Substitutions in a minibinder against a Rosistilla thiol:disulfide interchange protein

The binder covers a largely helical surface of its target, a thiol:disulfide interchange protein from Rosistilla. Part of this surface is a hydrophobic helix near the amino terminus, with charged residues at either end. The rest is a patch of mixed polar and nonpolar side chains farther along the chain. The binder has 81 residues and meets this surface with two helices.

Target sequence: MRKPQIGRLSIVAVVCLSLMLSRSEALAEIQWIKSVAQAQQKWNTSAKPLLVYVTSESCFFCQKLDHATWMDPSVGVLVNDRFVKLKVNGQRNQAIAKQLNVTAFPAVVVFSADGQVIGRRDGFVEPGEMSAFLQSVVPPQTTHH

Starting binder sequence: SPNDLKPVITRIIQFLALIIMKEYIEDVYDRYIKYKKEGEKKKAKRELKELIIAIIIFILHLKHFLKQLKKMILYFYYRYA

Here is the predicted structure of the unmutated complex.
């Protein structure tokens, strides 16, 4: 009896489609750096601004950012492409929160490549507003090839 | 919003893919049993290898699907809460 070639080709096509969809979603997922030292090293060697997301445990509006705003594909692609992105637990790292002048969670603080604060947002920010904010603080893209 | 439909459609496609993979695994298992009963050692060994690979791929896709489904549920809960 001949092996069903259509069945095997169909399964390969299904697996390939699934992998392609998964890759598209992976490109939009934000890869937060959680070590301050690693983020600073990457920031020092790049021309990108530093995005600092200050969060806490058991914070409803922090959960809204984590699961909605930061999961929005337009926001995620922008952050991954144009920023060094550091996530800090401000409840567990109160000295860092104080240095950033963060008094409530969640908060977003953006530093230029030169180390100056160039934008801030406190509290929950909807995906569209976050995208607009981040676009307003990102430097013009250099298109050298 | 228009961006909210894409993850829902993706989950539906991934779920259908898992159903198709499960049916493929059942077909491979049936061929393995058939060839084993017929004494077709070469064909049975080939189908057994295919079965193991297909099960591994299915488990990996199932784990990924469940993780993405949880993320989608949390997105809708928090986006519209």
């Amino acid at each position: 009896m001949r092996k069903p070639q259509i069945g095997r080709l169909s399964i390969v096509a299904v697996v390939c489609l699934s992998l392609m969809l998964s890759r598209s979603e992976a490109l939009a997922e934000i890869q937060w750096i959680k070590s301050v030292a690693q983020a600073q090293q990457k920031w020092n060697t790049s021309a990108k601004p530093l995005l600092v997301y200050v969060t806490s445990e058991s914070c409803f509006f922090c959960q809204k950012l984590d699961h909605a705003t930061w999961m929005d594909p337009s926001v995620g692609v922008l952050v991954n492409d144009r920023f060094v992105k550091l996530k800090v637990n401000g409840q567990r790292n109160q000295a860092i929160a104080k240095q950033l002048n963060v008094t409530a969670f969640p908060a977003v603080v953006v530093f230029s490549a030169d180390g100056q604060v160039i934008g801030r947002r406190d509290g929950f920010v909807e995906p569209g507003e976050m995208s607009a904010f981040l676009q307003s603080v990102v430097p013009p893209q250099t298109t050298h090839h | 919003s228009p961006n909210d439909l894409k993850p829902v459609i993706t989950r539906i496609i991934q779920f259908l893919a898992l159903i198709i993979m499960k049916e493929y695994i059942e077909d491979v298992y049936d061929r393995y049993i058939k060839y084993k009963k017929e004494g077709e050692k070469k064909k049975a060994k080939r189908e057994l290898k295919e079965l193991i690979i297909a099960i591994i791929i299915f488990i990996l896709h199932l784990k990924h699907f469940l993780k993405q489904l949880k993320k989608m549920i949390l997105y809708f809960y928090y986006r519209y809460a």

Every structure and binding outcome described here is predicted by computation rather than measured. Each variant is made from the best design so far, initially the starting binder, and is compared with it. Substitutions are always in the binder, and residues of the target are identified as such.

1. Assuming the binder acquires Lys6Arg and Arg79Lys, the complex is predicted to be about as stable as before. Lys6, in the first helix, only grazes target Ser24, and arginine finds no lasting partner. Arg79, near the end of the second helix, lies against target Ala68 and Pro127, whereas lysine merely brushes target Lys64 and Ala68. That packing appears to contribute little. The starting design stays.

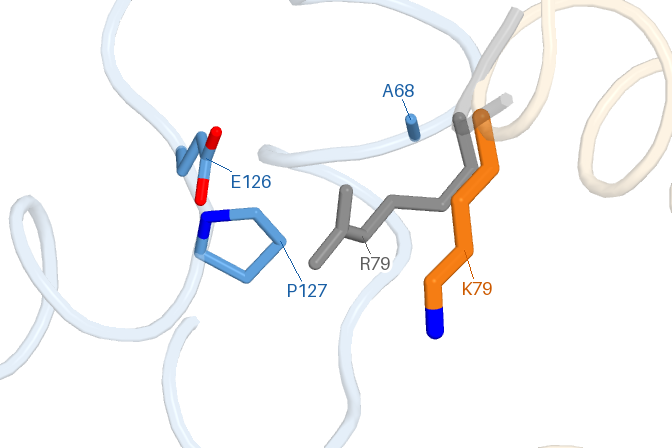
Arg79Lys is shown near target Ala68, Glu126 and Pro127, with the old side chain gray, the new one orange and target residues blue. Dashes in these pictures mark polar contacts in a single prediction; the text counts only contacts that most of the models share.

2. Binding is evaluated for Gln68Ala with Arg79Lys, which together are predicted neither to help nor to hurt. Gln68, in the second helix, has only a marginal contact with target Glu25, and alanine has none that persists. Lys79 again gives up the arginine's packing. Neither original side chain seems essential, and the starting design is retained.

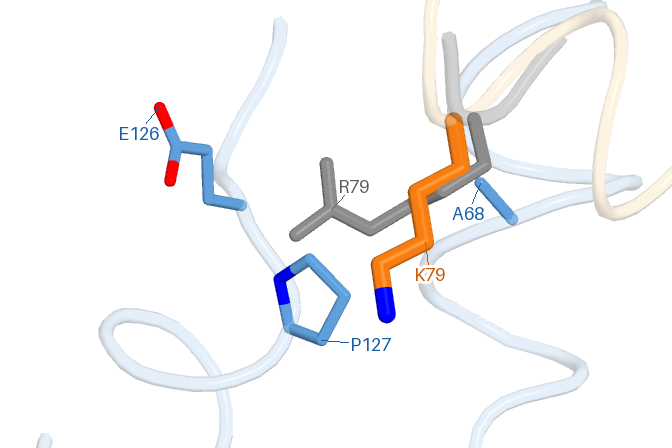
Arg79Lys is shown with target Ala68, Glu126 and Pro127.

3. Under Glu47Asp and Tyr78Glu, the predicted affinity moves downward. Position 47 has no steady contact with either side chain. Tyr78, however, packs against target Phe60, Gln63, Lys64 and His67 and makes a backbone hydrogen bond with target Lys64. Glutamate keeps only the packing on target Lys64 and His67. New hydrogen bonds form elsewhere, but binder Asp4 also approaches the like-charged target Asp72. Loss of the broad aromatic ring is the likeliest cause, and the variant is dropped.

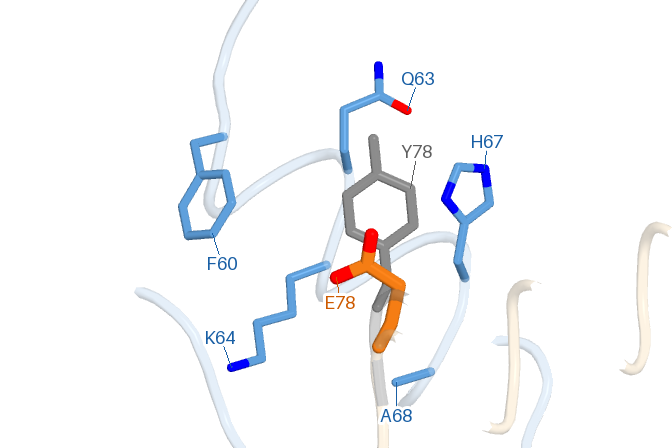
Tyr78Glu is shown with target Phe60, Gln63, Lys64, His67 and Ala68.

4. With Arg11Gln, Ile20Leu and Lys34Leu, the complex is expected to be less stable. Neutral glutamine cannot reproduce the salt bridge from Arg11 to target Glu25. Leucine, although an isomer of isoleucine, loses the packing of Ile20 on target Val14. Position 34 has no steady contact before or after. Either loss along the first helix could explain the decline, and the substitutions are discarded.

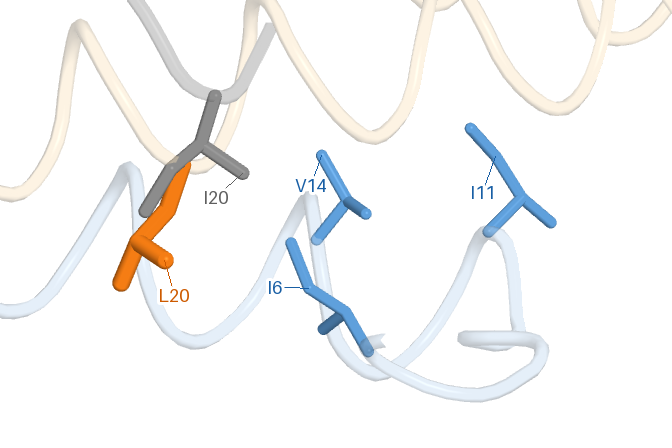
Ile20Leu is shown with target Ile6, Ile11 and Val14.

5. Evaluation of Glu50Leu, Tyr78Met and Arg79His predicts that they hurt binding. Leu50 forfeits the salt bridge between Glu50 and target Arg8. Met78 still packs on target Phe60, Gln63 and Lys64, but loses target His67 and the backbone hydrogen bond. His79 makes no lasting contact. Since lysine is tolerated at 79, positions 50 and 78 are the stronger suspects. The starting design remains the best so far.

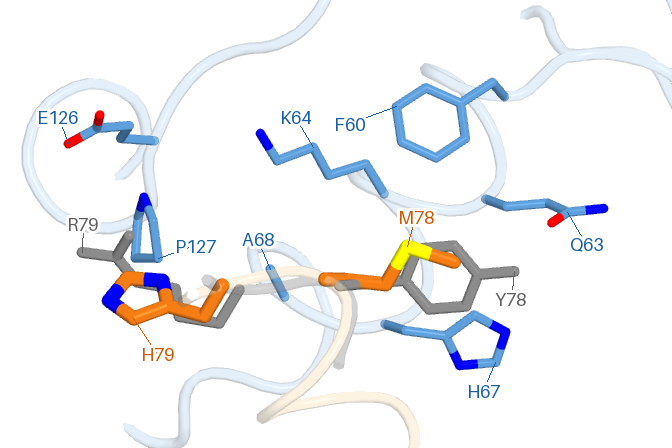
Tyr78Met and Arg79His are shown with target Phe60, Gln63, Lys64, His67, Ala68, Glu126 and Pro127.

6. If the binder acquires Thr10Asn and Asp27Gln, the modelled complex becomes more stable. Asn10 preserves the threonine's packing on target Leu21 and adds a hydrogen bond to target Glu25. Asp27 has no steady contact, but Gln27 packs on target Gln5 and Ile6 and hydrogen-bonds to the backbone of the latter. A longer side chain with an amide donor suits this loop, whose backbone is accessible. Either substitution may supply the gain, and both are carried forward.

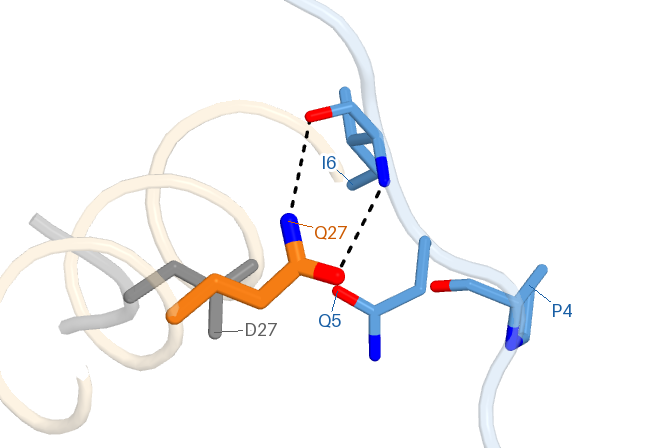
Asp27Gln is shown with target Pro4, Gln5 and Ile6.

7. Under Arg11Asn and Glu47Pro, the computed affinity falls sharply. The salt bridge to target Glu25 disappears, the binder shifts on the target, and Asn10 loses its contacts with target Leu21 and Glu25. Position 47 still has no steady contact, but proline lacks the backbone NH that a helix needs and may distort the second helix. Both effects could contribute, and neither substitution is kept.

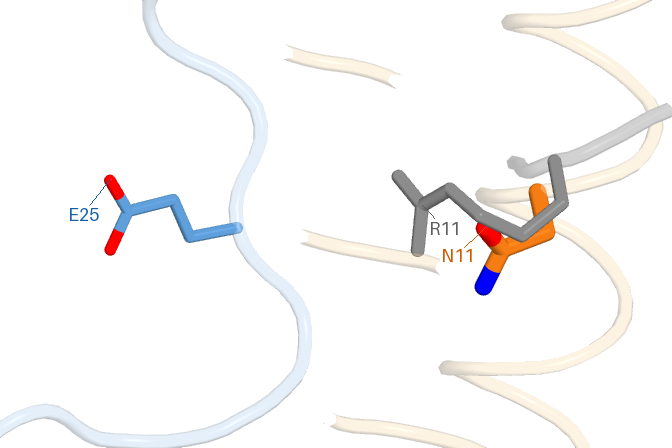
Arg11Asn is shown with target Glu25.

8. Binding is evaluated for Tyr78His and Ala81Phe, which are predicted to make little difference. His78 loses target Phe60 but retains the backbone hydrogen bond and the packing on target Gln63, Lys64 and His67. Terminal Phe81 only skims target Lys64, with which Ala81 makes a backbone hydrogen bond. Set beside the glutamate and methionine variants, this suggests that a flat ring at 78 matters more than tyrosine itself. The best design so far is unchanged.

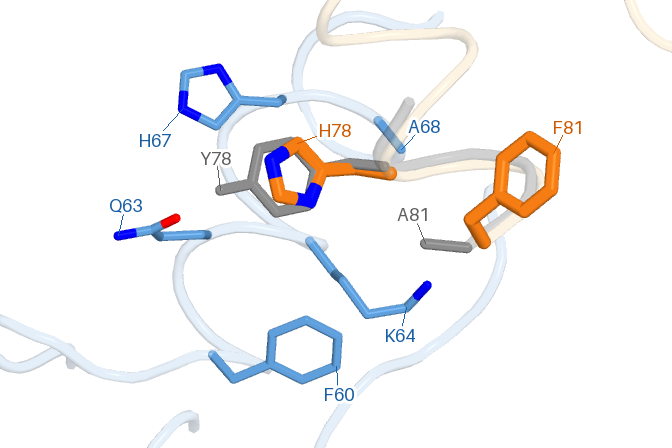
Tyr78His and Ala81Phe are shown with target Phe60, Gln63, Lys64, His67 and Ala68.

9. Assuming the binder takes on Glu47Ala and Leu74Glu, the predicted stability stays about level. Glu74 packs on target His67 as leucine does and adds a hydrogen bond to it, while Tyr78 gains one to target Gln63. Such exposed bonds may do little more than replace bonds to water. Ala47 makes no steady contact, so the glutamate there appears dispensable. The variant is not adopted.

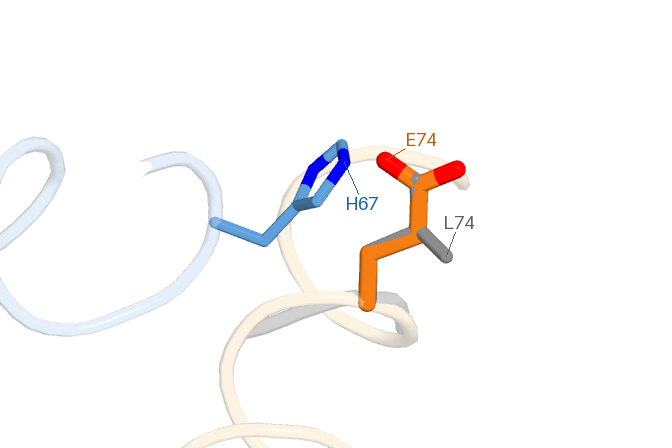
Leu74Glu is shown with target His67.

10. Under Ile57Leu, His61Leu and Gln68Ala, the predicted affinity moves upward. Leu57 packs on target Val15, as isoleucine does. His61 hydrogen-bonds to target Ser18 and packs on target Leu19, whereas Leu61 packs on both. Position 68 remains marginal, and binder His64 loses its hydrogen bond to target Ser22. A nonpolar side chain at 61 plausibly fits this hydrophobic helix better, although its effect is not isolated. All three substitutions are carried forward.

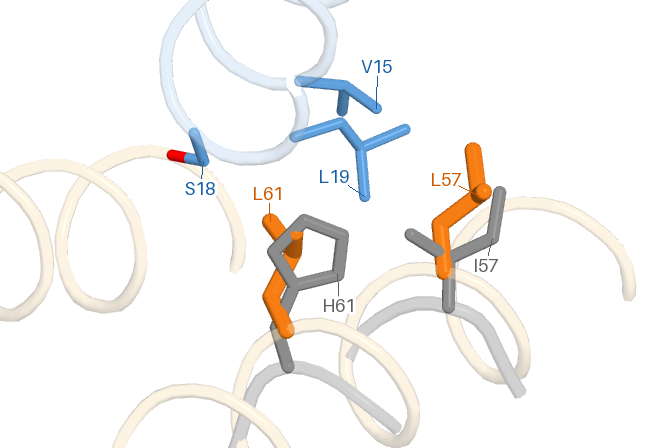
His61Leu and Ile57Leu are shown with target Val15, Ser18 and Leu19.

11. Evaluation of Met21Leu and Ile56Lys predicts that they help binding. Binder Met21 packs on target Ile11 and Val15, and its leucine replacement keeps only the former. Leu61 now reaches target Val15, however, and Glu50 adds packing on target Arg8. Position 56 has no steady contact in either form. The less flexible leucine may let neighboring side chains settle more closely, but the contacts give no clear explanation. This becomes the best design so far.

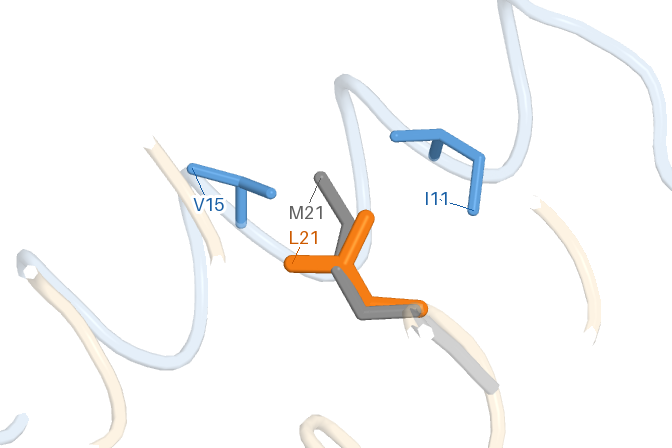
Met21Leu is shown with target Ile11 and Val15.

12. With Glu23Leu and Leu60Ile, the complex is expected to be about as stable as before. Leu23 turns a glancing contact with target Ile6 into packing, but Gln27 loses a hydrogen bond to the backbone of target Pro4. These effects may cancel. Position 60 only brushes target Leu19 with either side chain. Neither substitution is kept.

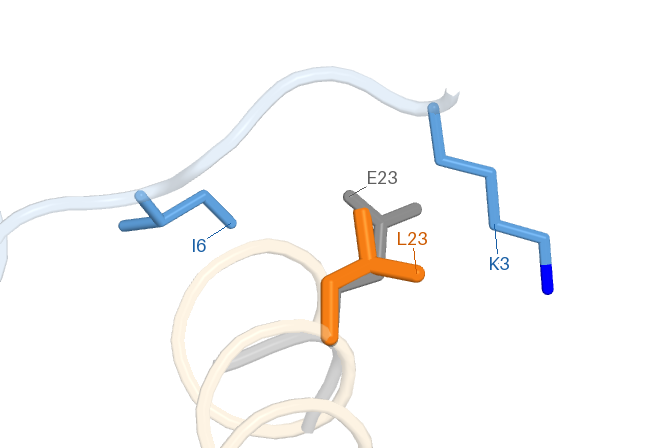
Glu23Leu is shown with target Lys3 and Ile6.

13. Under Gln14Tyr, Tyr24Lys and His64Tyr, the modelled affinity drops steeply. Tyr24 packs on target Ile6 and Ile11, whereas lysine keeps only the latter and brings a positive charge close to target Arg8. Tyr14 gains packing on target Ser18, and Tyr64 loses the histidine's faint contacts. Elsewhere, Asn10 loses its hydrogen bond, and packing by Glu50 and Leu61 diminishes. Repulsion and lost packing at 24 are a likely cause, though the new tyrosines may contribute. The variant is discarded.

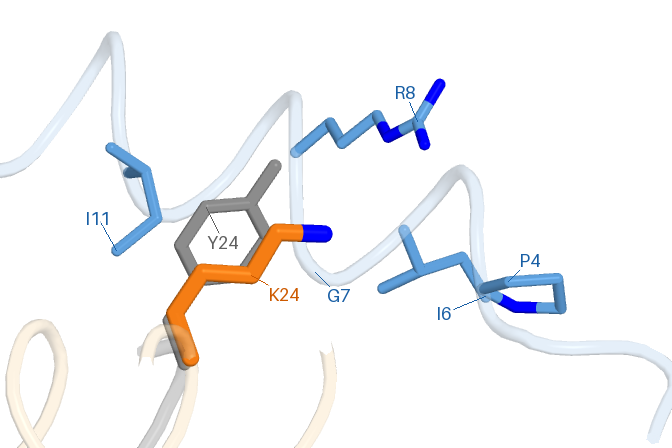
Tyr24Lys is shown with target Pro4, Ile6, Gly7, Arg8 and Ile11.

14. Binding is evaluated for Asn10Gln and His64Asn, which are predicted to leave it essentially unchanged. Gln10 packs on target Leu21 but lacks the hydrogen bond to target Glu25. Asn64, like histidine, only grazes target Leu19 and Ser22. The hydrogen bond from position 10 thus seems expendable, which hints that Gln27 matters more in variant 6. The best design so far stands.

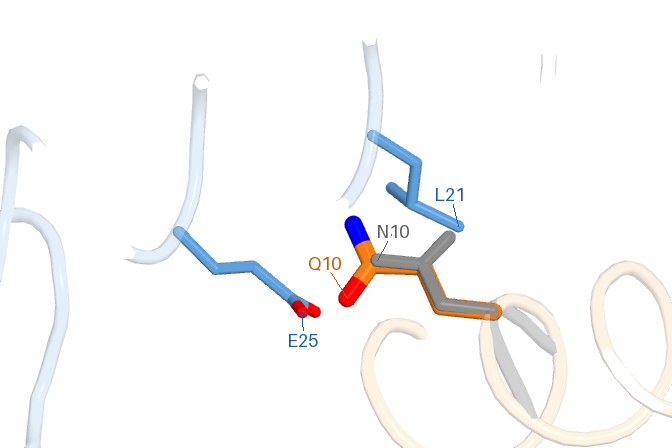
Asn10Gln is shown with target Leu21 and Glu25.

15. If the binder acquires Ile13Met and Leu57Glu, the computed stability is much the same. Met13 gives up the packing of Ile13 on target Leu17 and Leu21. Glu57 still packs on target Val15 and also forms a salt bridge with target Arg8, a combination allowed by its nonpolar stem and charged tip. A gain at one site may mask a loss at the other. The variant is not carried forward.

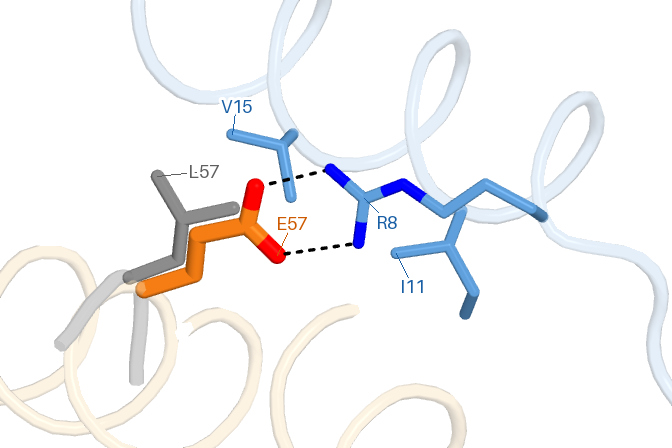
Leu57Glu is shown with target Arg8, Ile11 and Val15.

16. Under Pro7Arg and Arg79Lys, the predicted affinity hardly moves. Arg7 hydrogen-bonds to the backbone of target Met71, where proline makes no steady contact. In this design Arg79 packs on target Ala68, Glu126 and Pro127 and forms a salt bridge with target Glu126, and lysine retains only light touches. Compensation is possible, but the result agrees with the earlier tolerance of Lys79. Neither substitution is adopted.

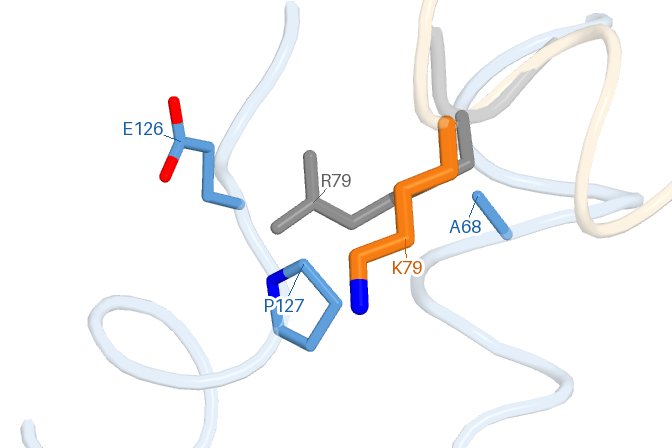
Arg79Lys is shown beside target Ala68, Glu126 and Pro127.

17. Evaluation of Leu74Tyr and Tyr75Ile predicts that they hurt binding. Tyr74 keeps the packing on target His67. Ile75 packs on target Met71, whereas Tyr75 rests on target Ala68. Binder Lys71 and Arg79 also lose packing, on target Met71 and Ala68 respectively, despite a new salt bridge far away between binder Glu26 and target Lys3. The end of the second helix probably sits less well, though the two substitutions cannot be separated. Both are dropped.

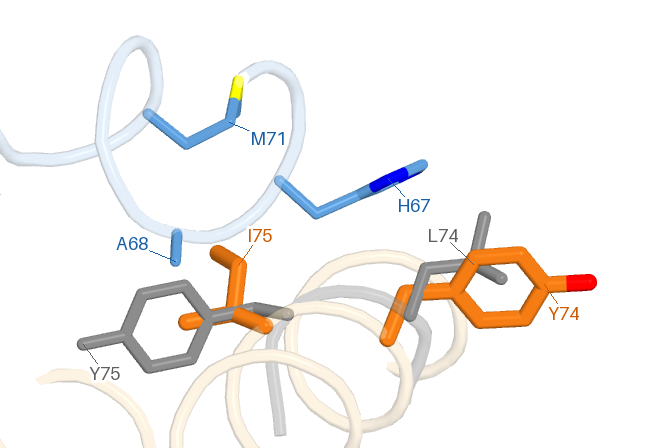
Tyr75Ile and Leu74Tyr are shown with target His67, Ala68 and Met71.

The best design overall is variant 11, which is predicted to bind far better than the starting binder and has a confidently modelled interface. It carries Thr10Asn, Met21Leu, Asp27Gln, Ile56Lys, Ile57Leu, His61Leu and Gln68Ala.

Final binder sequence: SPNDLKPVINRIIQFLALIILKEYIEQVYDRYIKYKKEGEKKKAKRELKELIIAIKLFILLLKHFLKALKKMILYFYYRYA

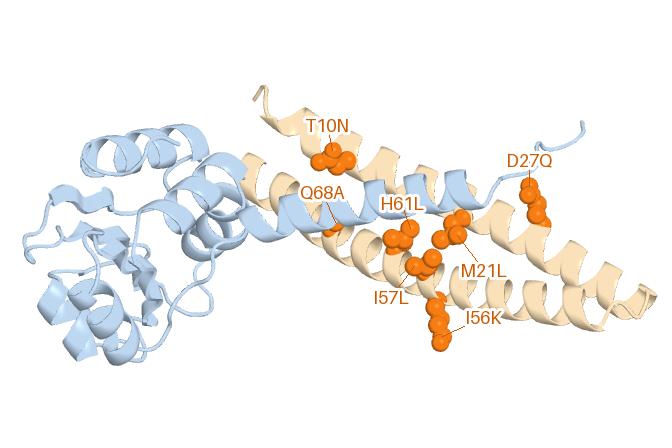
The whole final complex is shown with the target pale blue, the binder pale orange and the side chains that differ from the start as orange spheres.

The predictions favor a binder that covers the target's amino-terminal helix with nonpolar side chains. Binder Ile13, Ile20, Leu21, Tyr24, Leu57 and Leu61 provide this cover, and Gln27 extends it with an amide that bonds to the backbone of the preceding target loop. Complementary charges flank the cover: binder Arg11 pairs with target Glu25, and binder Glu50 with target Arg8. Binder Lys71 also pairs with target Glu29, although no variant tests it. At the second patch, the predictions favor an aromatic ring at binder position 78, against target Gln63, Lys64 and His67, with Tyr75 retained beside it. Binder positions 10 and 79 accept conservative changes, and 57 and 74 accept glutamate.

The changes to avoid, judging from variants that each combine substitutions, are removing the charge at binder position 11 or 50, replacing the ring at 78 with a flexible chain, placing a positive charge near target Arg8, and putting proline within the second helix. An added hydrogen bond or salt bridge does not by itself ensure better predicted binding, so each should be weighed against the packing lost elsewhere.